User: The target is a sensor histidine kinase from Helicobacter.

Target sequence: MVTYNFPHAISDKNENLALHSLLRERLGYFTPFFEQKCIQVQSEIESSHIVASAEKMSCVIDNLLSNAIKYNKKGGKICIVLKEGYLCISDSGCGMSMEESKKIFGRYVRCNDFQGGFGIGLTLVKRICDEYHIRIEVKTQVGQGSSFTLLWN

Starting binder sequence: MIKKVDYKELTREAFKLAKEVRKDTSDRETVFEILFERLKSKPSSSSSDRFVFLFFLNLALDLVFDIDD

Modelled complex:
Amino acid sequence: MVTYNFPHAISDKNENLALHSLLRERLGYFTPFFEQKCIQVQSEIESSHIVASAEKMSCVIDNLLSNAIKYNKKGGKICIVLKEGYLCISDSGCGMSMEESKKIFGRYVRCNDFQGGFGIGLTLVKRICDEYHIRIEVKTQVGQGSSFTLLWN
Amino acid sequence: MIKKVDYKELTREAFKLAKEVRKDTSDRETVFEILFERLKSKPSSSSSDRFVFLFFLNLALDLVFDIDD
């Protein structure tokens, strides 16, 4: 069994996290990536709270945004909707096949091997979502982009 | 007071440096190693900061190699 370990500084401490504030912070960090690929970002961010670790939820957001940029086209679009109990990140990229979508949440056993890639992205997202009982759904079709939806109560 | 990493500026520097290094090599692993050595934070003992740094560095390289290829 491969266990992913978060850094100890803020580790597993949960808080009543203002997800809207965290999401805005992470979006700010991604500005150079949006600029590099000429991506138009539209966001509708409402107040939303979740009892979770800020570092773990940052990891979730970062990995979803990374995928929305990486698998987008130059000049593409990213749409973000945050509401209470609901986060959706959609892109206008290439999408993926059913076979590919099955792999995106698959187990990745090289979490400590960063030799030129961050090879555990969506597997880590799935594990964090499971920890916090967040339902994650993917709608994707080749040529039609992808939409990742997180739901919690 | 803990010194915060400015990931926006780090990422912009990574893009600039990657473009320059790629003039001499197109091997992604070689470019990554050069950028990692030049941009890694010396005072950082935090695994969290290293994780985020590696995450953004790899994403920057993915974009540089994808766009220029």
């Amino acid at each position: 069994m491969v266990t992913y370990n978060f850094p100890h500084a803020i580790s597993d401490k949960n808080e009543n996290l203002a997800l809207h504030s965290l999401l805005r912070e992470r979006l700010g960090y991604f500005t150079p990536f949006f600029e590099q690929k000429c991506i138009q970002v539209q966001s509708e961010i409402e107040s939303s709270h979740i009892v979770a670790s800020a570092e773990k939820m940052s990891c979730v957001i970062d990995n979803l945004l990374s995928n929305a940029i990486k698998y987008n086209k130059k000049g593409g679009k990213i749409c973000i909707v945050l509401k209470e109990g609901y986060l959706c990140i959609s892109d206008s990229g290439c999408g993926m096949s059913m076979e590919e979508s099955k792999k995106i949440f698959g187990r990745y056993v090289r979490c400590n091997d960063f030799q030129g890639g961050f090879g555990i992205g969506l597997t880590l997202v799935k594990r964090i979502c499971d920890e916090y009982h967040i339902r994650i759904e993917v709608k994707t079709q080749v040529g039609q982009g992808s939409s990742f939806t997180l739901l919690w109560n | 007071m803990i010194k915060k990493v400015d990931y926006k500026e780090l990422t912009r520097e990574a893009f600039k440096l990657a473009k320059e290094v790629r003039k001499d090599t197109s091997d992604r692993e070689t470019v990554f190693e050069i950028l990692f050595e030049r941009l890694k934070s010396k005072p950082s003992s935090s695994s969290s900061d290293r994780f985020v740094f590696l995450f953004f560095l790899n994403l920057a390289l993915d974009l540089v190699f994808d766009i220029d290829d």

Advisor: The structures and binding effects discussed here, however plausible, are all computed rather than measured.

User: For the first step, what does the binder replacement R12S do to affinity?

Advisor: It sharply reduces predicted affinity. R12, in the binder's first helix, rests against the target's P32 and forms a salt bridge with its E35. Serine only grazes P32, and the binder shifts position. A short, neutral side chain probably supplies neither the reach nor the charge needed here.

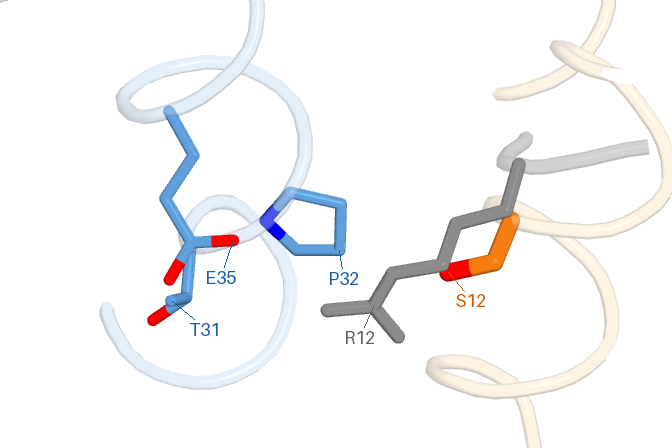
R12S near target T31, P32 and E35, with the old side chain gray, the new one orange and target residues blue. Dashes in these pictures mark polar contacts in a single prediction; the text goes by what most predictions agree on, which may be fewer bonds.

User: F55Y: keep or toss, binding-wise?

Advisor: Toss; predicted binding is much worse. F55, in the third helix, packs against target D62, N63 and S66. Tyrosine keeps those contacts, adds target I120, and hydrogen-bonds to S66 and the backbone of D62. Binder E29 also meets target Q115. These gains don't explain the loss, though burying a hydroxyl can cost more than its hydrogen bonds repay.

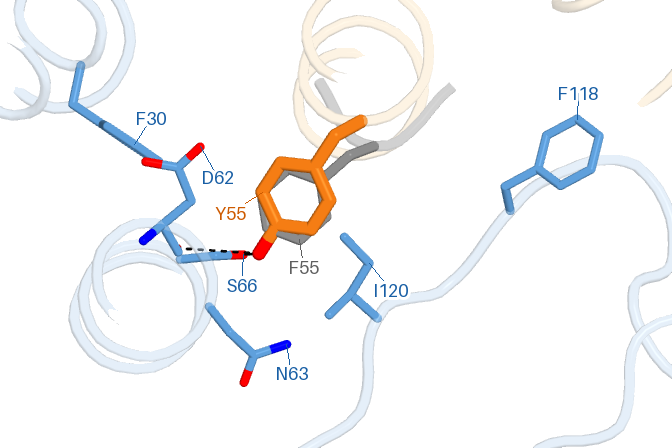
F55Y among target F30, D62, N63, S66, F118 and I120.

User: Is the effect of R28L on affinity positive, negative, or null?

Advisor: Strongly negative in the prediction. R28, in the second helix, has no consistent contact with the target, yet with leucine the binder cannot be placed reliably. The contacts offer no explanation; the arginine may matter through overall charge or the binder's own fold.

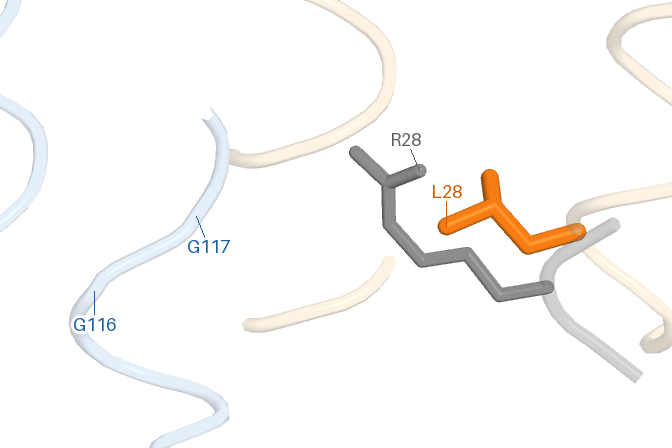
R28L with target G116 and G117.

User: What does F15Q do to affinity?

Advisor: It is predicted to lower it greatly. F15, in the first helix, lies against target P32, F33 and Q36. With glutamine, no dependable binding arrangement emerges. A flexible, polar side chain is probably a poor substitute for a hydrophobic ring against proline and phenylalanine.

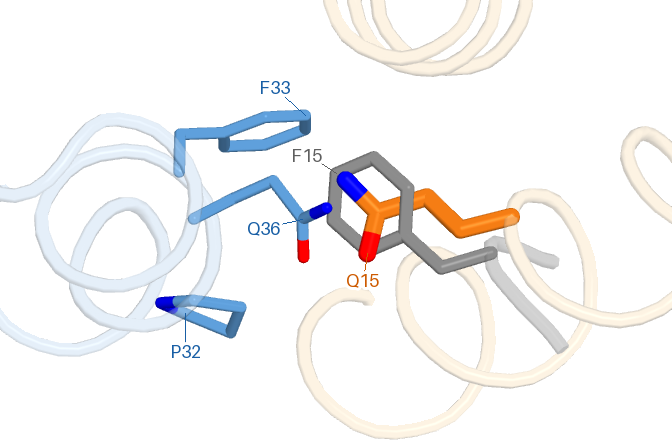
F15Q beside target P32, F33 and Q36.

User: Keep or toss N58D?

Advisor: Toss; modelled binding worsens. Neither asparagine nor aspartate holds a lasting target contact from this third-helix position, although binder F51 now touches target F6. The contacts leave the decline unexplained, but the added negative charge is a possible cause.

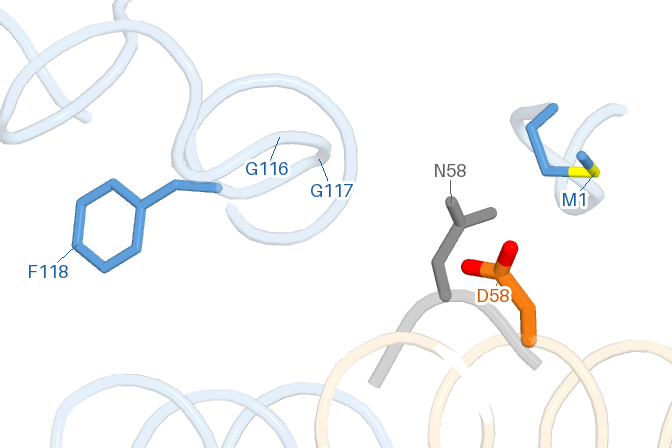
N58D with target M1, G116, G117 and F118.

User: Is F15H positive, negative, or null for affinity?

Advisor: Negative, by a wide predicted margin. Where F15 covers target P32, F33 and Q36, histidine leaves the binder's placement uncertain. It retains a ring, but a smaller, more polar one. Together with glutamine, this suggests that the patch needs a hydrophobic partner.

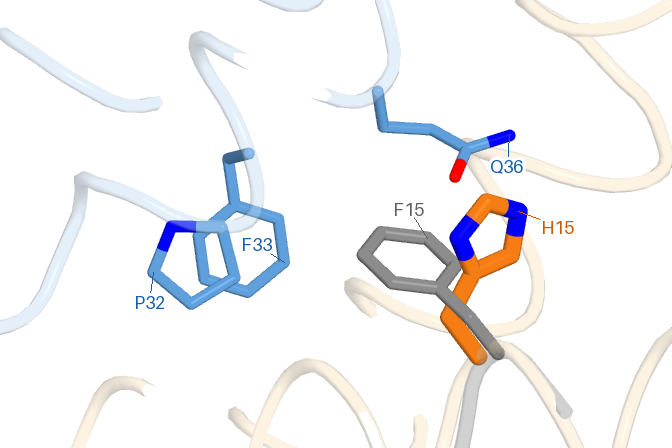
F15H, laid onto the earlier design's pose, beside target P32, F33 and Q36.

User: How does L54F affect affinity?

Advisor: It leaves predicted affinity about the same. Neither leucine nor phenylalanine consistently touches the target from this spot in the third helix, so the larger ring apparently has little to add. The replacement is not carried forward, and the starting design remains the running best.

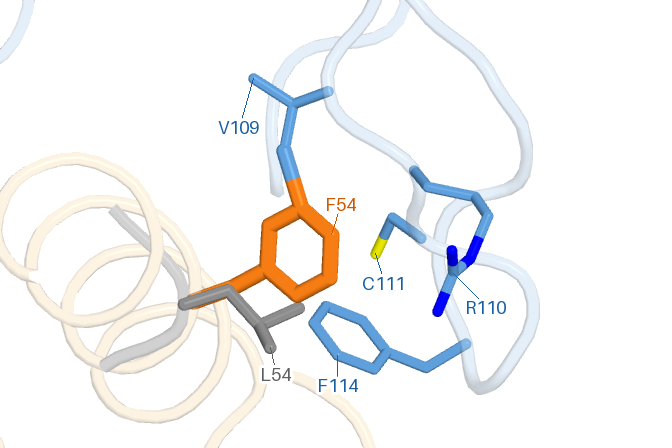
L54F with target V109, R110, C111 and F114.

User: For binding, is K19Y one to keep or toss?

Advisor: Toss; computed binding falls steeply. K19, in the first helix, just brushes target Q36. Tyrosine makes a hydrogen bond to Q36, but the binder moves on the target. Accommodating the rigid ring may disturb more than that bond is worth, and a positive charge is also lost.

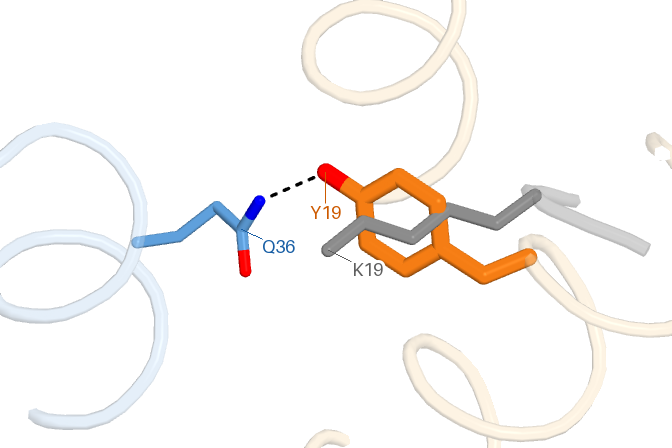
K19Y next to target Q36.

User: Is the effect of F56L positive, negative, or null?

Advisor: The predicted effect is strongly negative. F56, in the third helix, sits against three target aromatics: Y29, F30 and F33. Leucine reaches only F33, the binder shifts, and binder L63 loses target Q36. Leucine is hydrophobic, but seems too small to span the cluster.

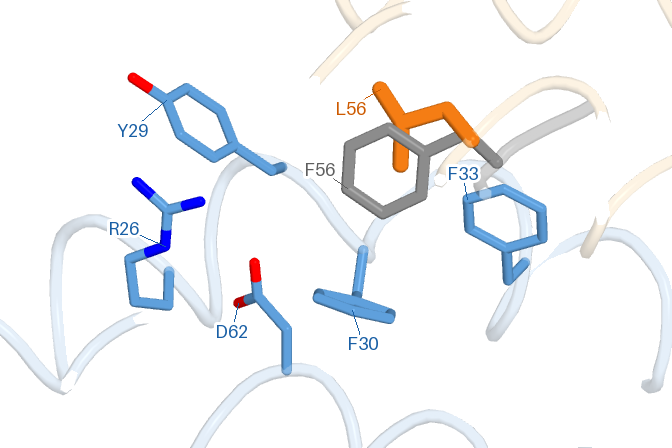
F56L among target R26, Y29, F30, F33 and D62.

User: What does F56I do to affinity?

Advisor: It reduces it severely in the model. The packing of F56 on target Y29, F30 and F33 gives way to a complex with no reliable arrangement. Like leucine, isoleucine lacks a broad, flat face, which suggests that shape matters here along with hydrophobicity.

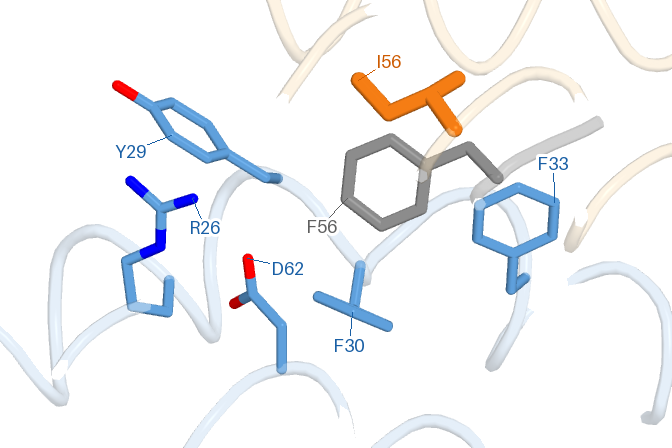
F56I among target R26, Y29, F30, F33 and D62.

User: K8V: keep or toss?

Advisor: Keep; predicted binding improves. K8, in the first helix, packs on target P32. Valine preserves that contact and adds target Y29. A compact, nonpolar side chain probably suits these two rings better than a long, charged one. The K8V design becomes the running best and the basis for the next step.

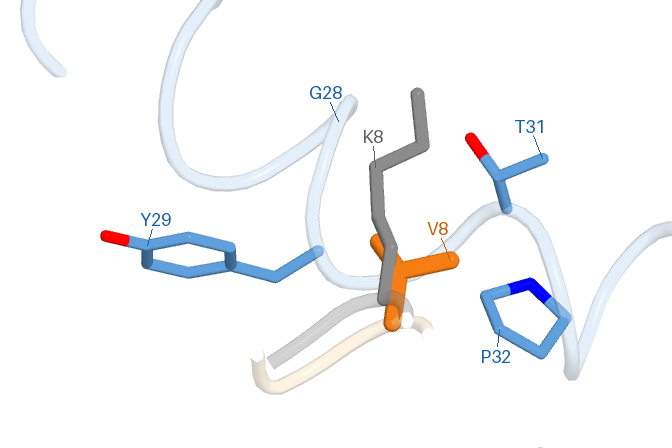
K8V beside target G28, Y29, T31 and P32.

User: Is the binder replacement D62P positive, negative, or null for affinity?

Advisor: Very negative, as computed. Binder D62, in the third helix, lies against target K70 and forms a salt bridge with it. With proline, the binder finds no convincing placement. Proline removes the charge and tends to disrupt helices, and this step cannot separate those effects.

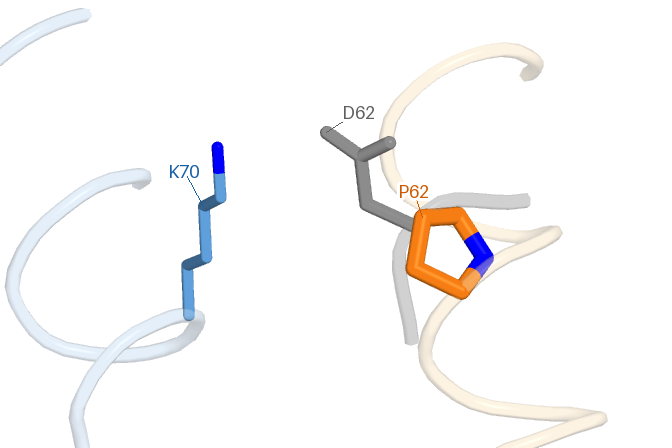
D62P next to target K70.

User: What happens to affinity with R12W?

Advisor: It is predicted to drop far below that of the running best. Arginine touches target P32 and pairs with E35, while tryptophan yields no trustworthy complex. A large ring could in principle pack on proline, but it cannot replace the salt bridge.

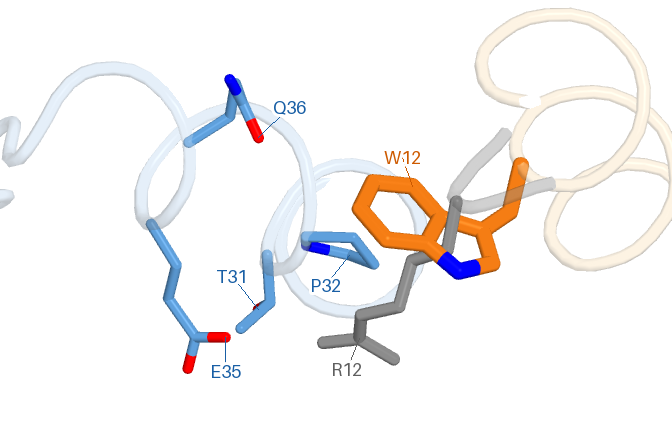
R12W near target T31, P32, E35 and Q36.

User: Binding-wise, keep or toss F56H?

Advisor: Toss; expected binding is far weaker. Histidine replaces the ring that contacts target Y29, F30 and F33, and the binder's position becomes uncertain. Given the leucine and isoleucine results, this site seems to need a ring that is both large and nonpolar.

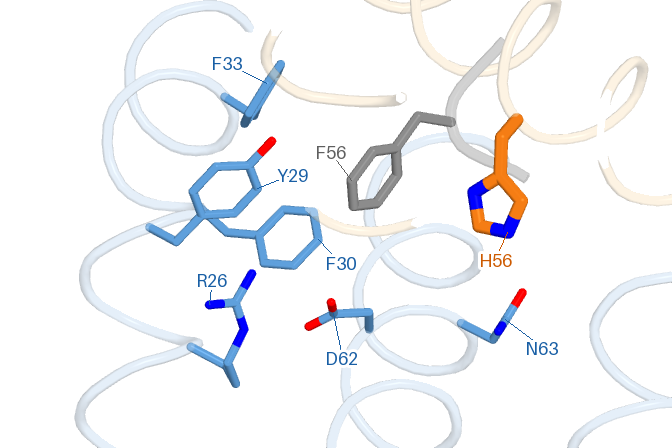
F56H among target R26, Y29, F30, F33, D62 and N63.

User: Is R12M positive, negative, or null?

Advisor: Heavily negative for predicted affinity. In place of arginine's contacts with target P32 and E35, methionine gives no settled binding arrangement. It is long and flexible like arginine but uncharged, so length alone appears insufficient.

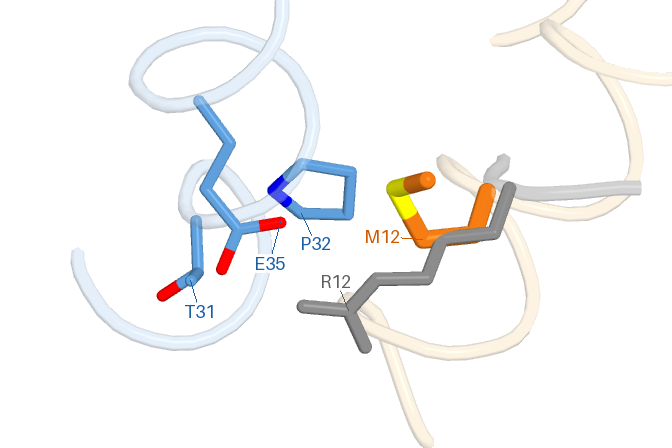
R12M, laid onto the earlier design's pose, near target T31, P32 and E35.

User: What does L59F do to affinity?

Advisor: It lowers predicted affinity. In the running best, L59 of the third helix packs against target F30, F33 and S66. Phenylalanine keeps these and adds target I69, but binder D62 loses its packing and salt bridge with target K70, and binder L63 loses target Q36. The extra bulk probably pushes neighboring residues off their partners.

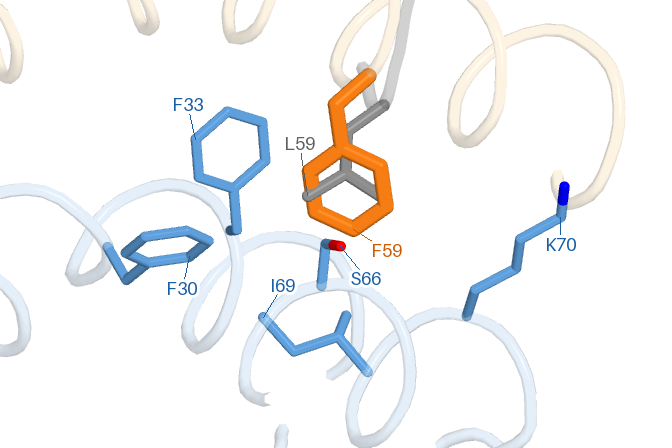
L59F among target F30, F33, S66, I69 and K70.

User: Is R12F a keep or a toss?

Advisor: Toss; modelled binding is much poorer. Arginine bridges to target E35 while touching P32, whereas phenylalanine leaves the complex poorly defined. As with tryptophan, a hydrophobic ring offers nothing to pair with the glutamate's negative charge.

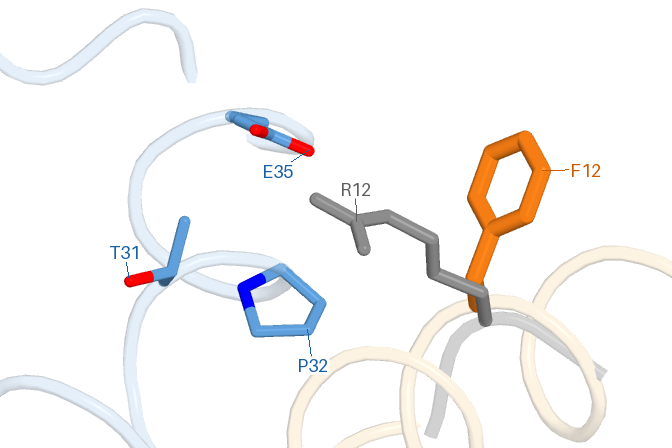
R12F, laid onto the earlier design's pose, near target T31, P32 and E35.

User: And R12Y: positive, negative, or null?

Advisor: Negative, with a large predicted loss. Tyrosine could in principle hydrogen-bond to target E35, but no reliable arrangement replaces arginine's hold on E35 and P32. Serine, tryptophan, methionine, phenylalanine and tyrosine vary widely in size and polarity, so the missing positive charge is the likeliest common cause.

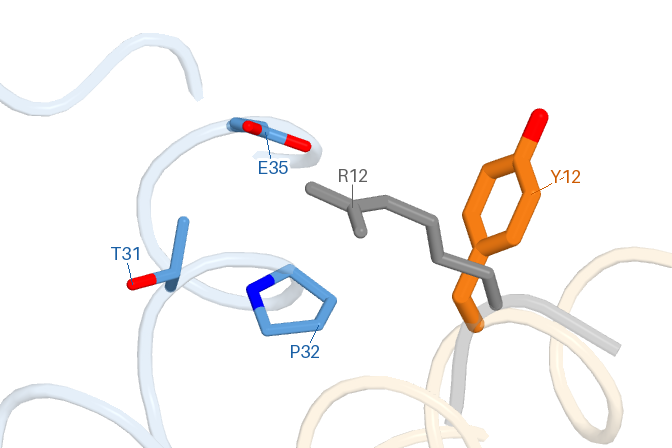
R12Y, laid onto the earlier design's pose, near target T31, P32 and E35.

User: What does Y7W do to affinity?

Advisor: It raises predicted affinity. Y7, in the first helix, packs against target Y29, and tryptophan keeps the same partner. The contacts alone don't account for the gain, but the broader ring may cover Y29 more fully. Y7W joins K8V in the running best.

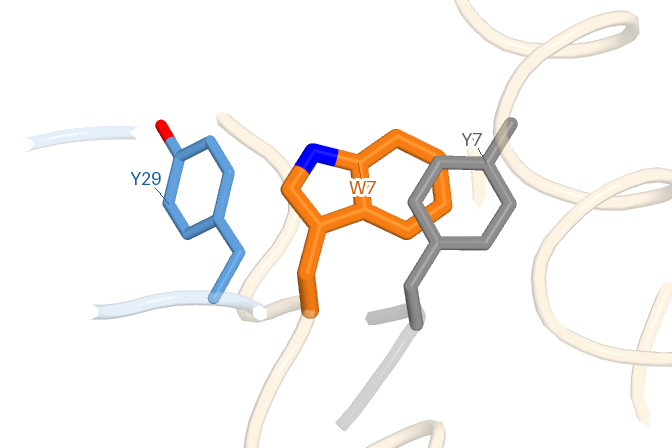
Y7W next to target Y29.

User: Which design comes out best overall?

Advisor: The one carrying K8V and Y7W, which is predicted to bind far better than the starting design and has a confidently modelled interface.

Final binder sequence: MIKKVDWVELTREAFKLAKEVRKDTSDRETVFEILFERLKSKPSSSSSDRFVFLFFLNLALDLVFDIDD

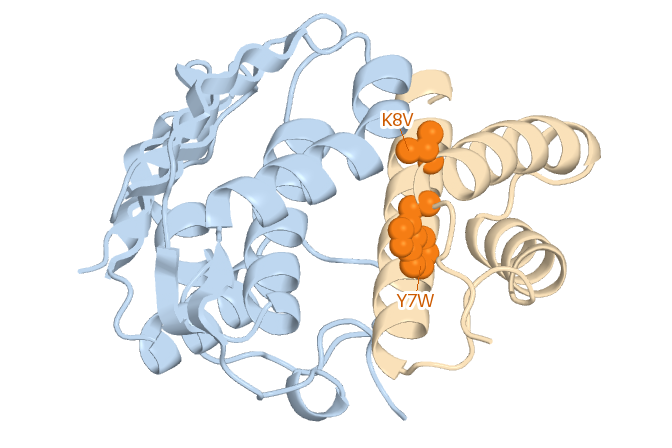
The whole final complex, with the target pale blue, the binder pale orange and the side chains that differ from the start as orange spheres.

User: What does this target want from a binder?

Advisor: The predictions favor hydrophobic coverage of target Y29, F30, P32 and F33 by the binder's first and third helices, flanked by two salt bridges.

On the first helix, they favor tryptophan at position 7 and valine at 8, both against target Y29, and phenylalanine at 15 over P32, F33 and Q36. Position 12 does best with arginine, which pairs with target E35.

On the third helix, they favor phenylalanine at 55 against target D62, N63 and S66, phenylalanine at 56 in the aromatic cluster, leucine at 59, and aspartate at 62 facing target K70. Binder T11, L63 and I67 add packing, though no replacement tests them. In the final model, binder K19 also hydrogen-bonds to target Q36, binder F32 and N58 touch target F114, and binder F51 and L54 touch target Y4.

The predictions argue against neutral side chains at binder position 12, smaller or more polar ones at 15 and 56, tyrosine at 19 or 55, extra bulk at 59 and proline at 62. They also disfavor R28L and N58D, so a residue without a consistent target contact is not necessarily free to change. Nor is an added contact enough: F55Y, K19Y and L59F each gain one or more, yet all weaken predicted binding.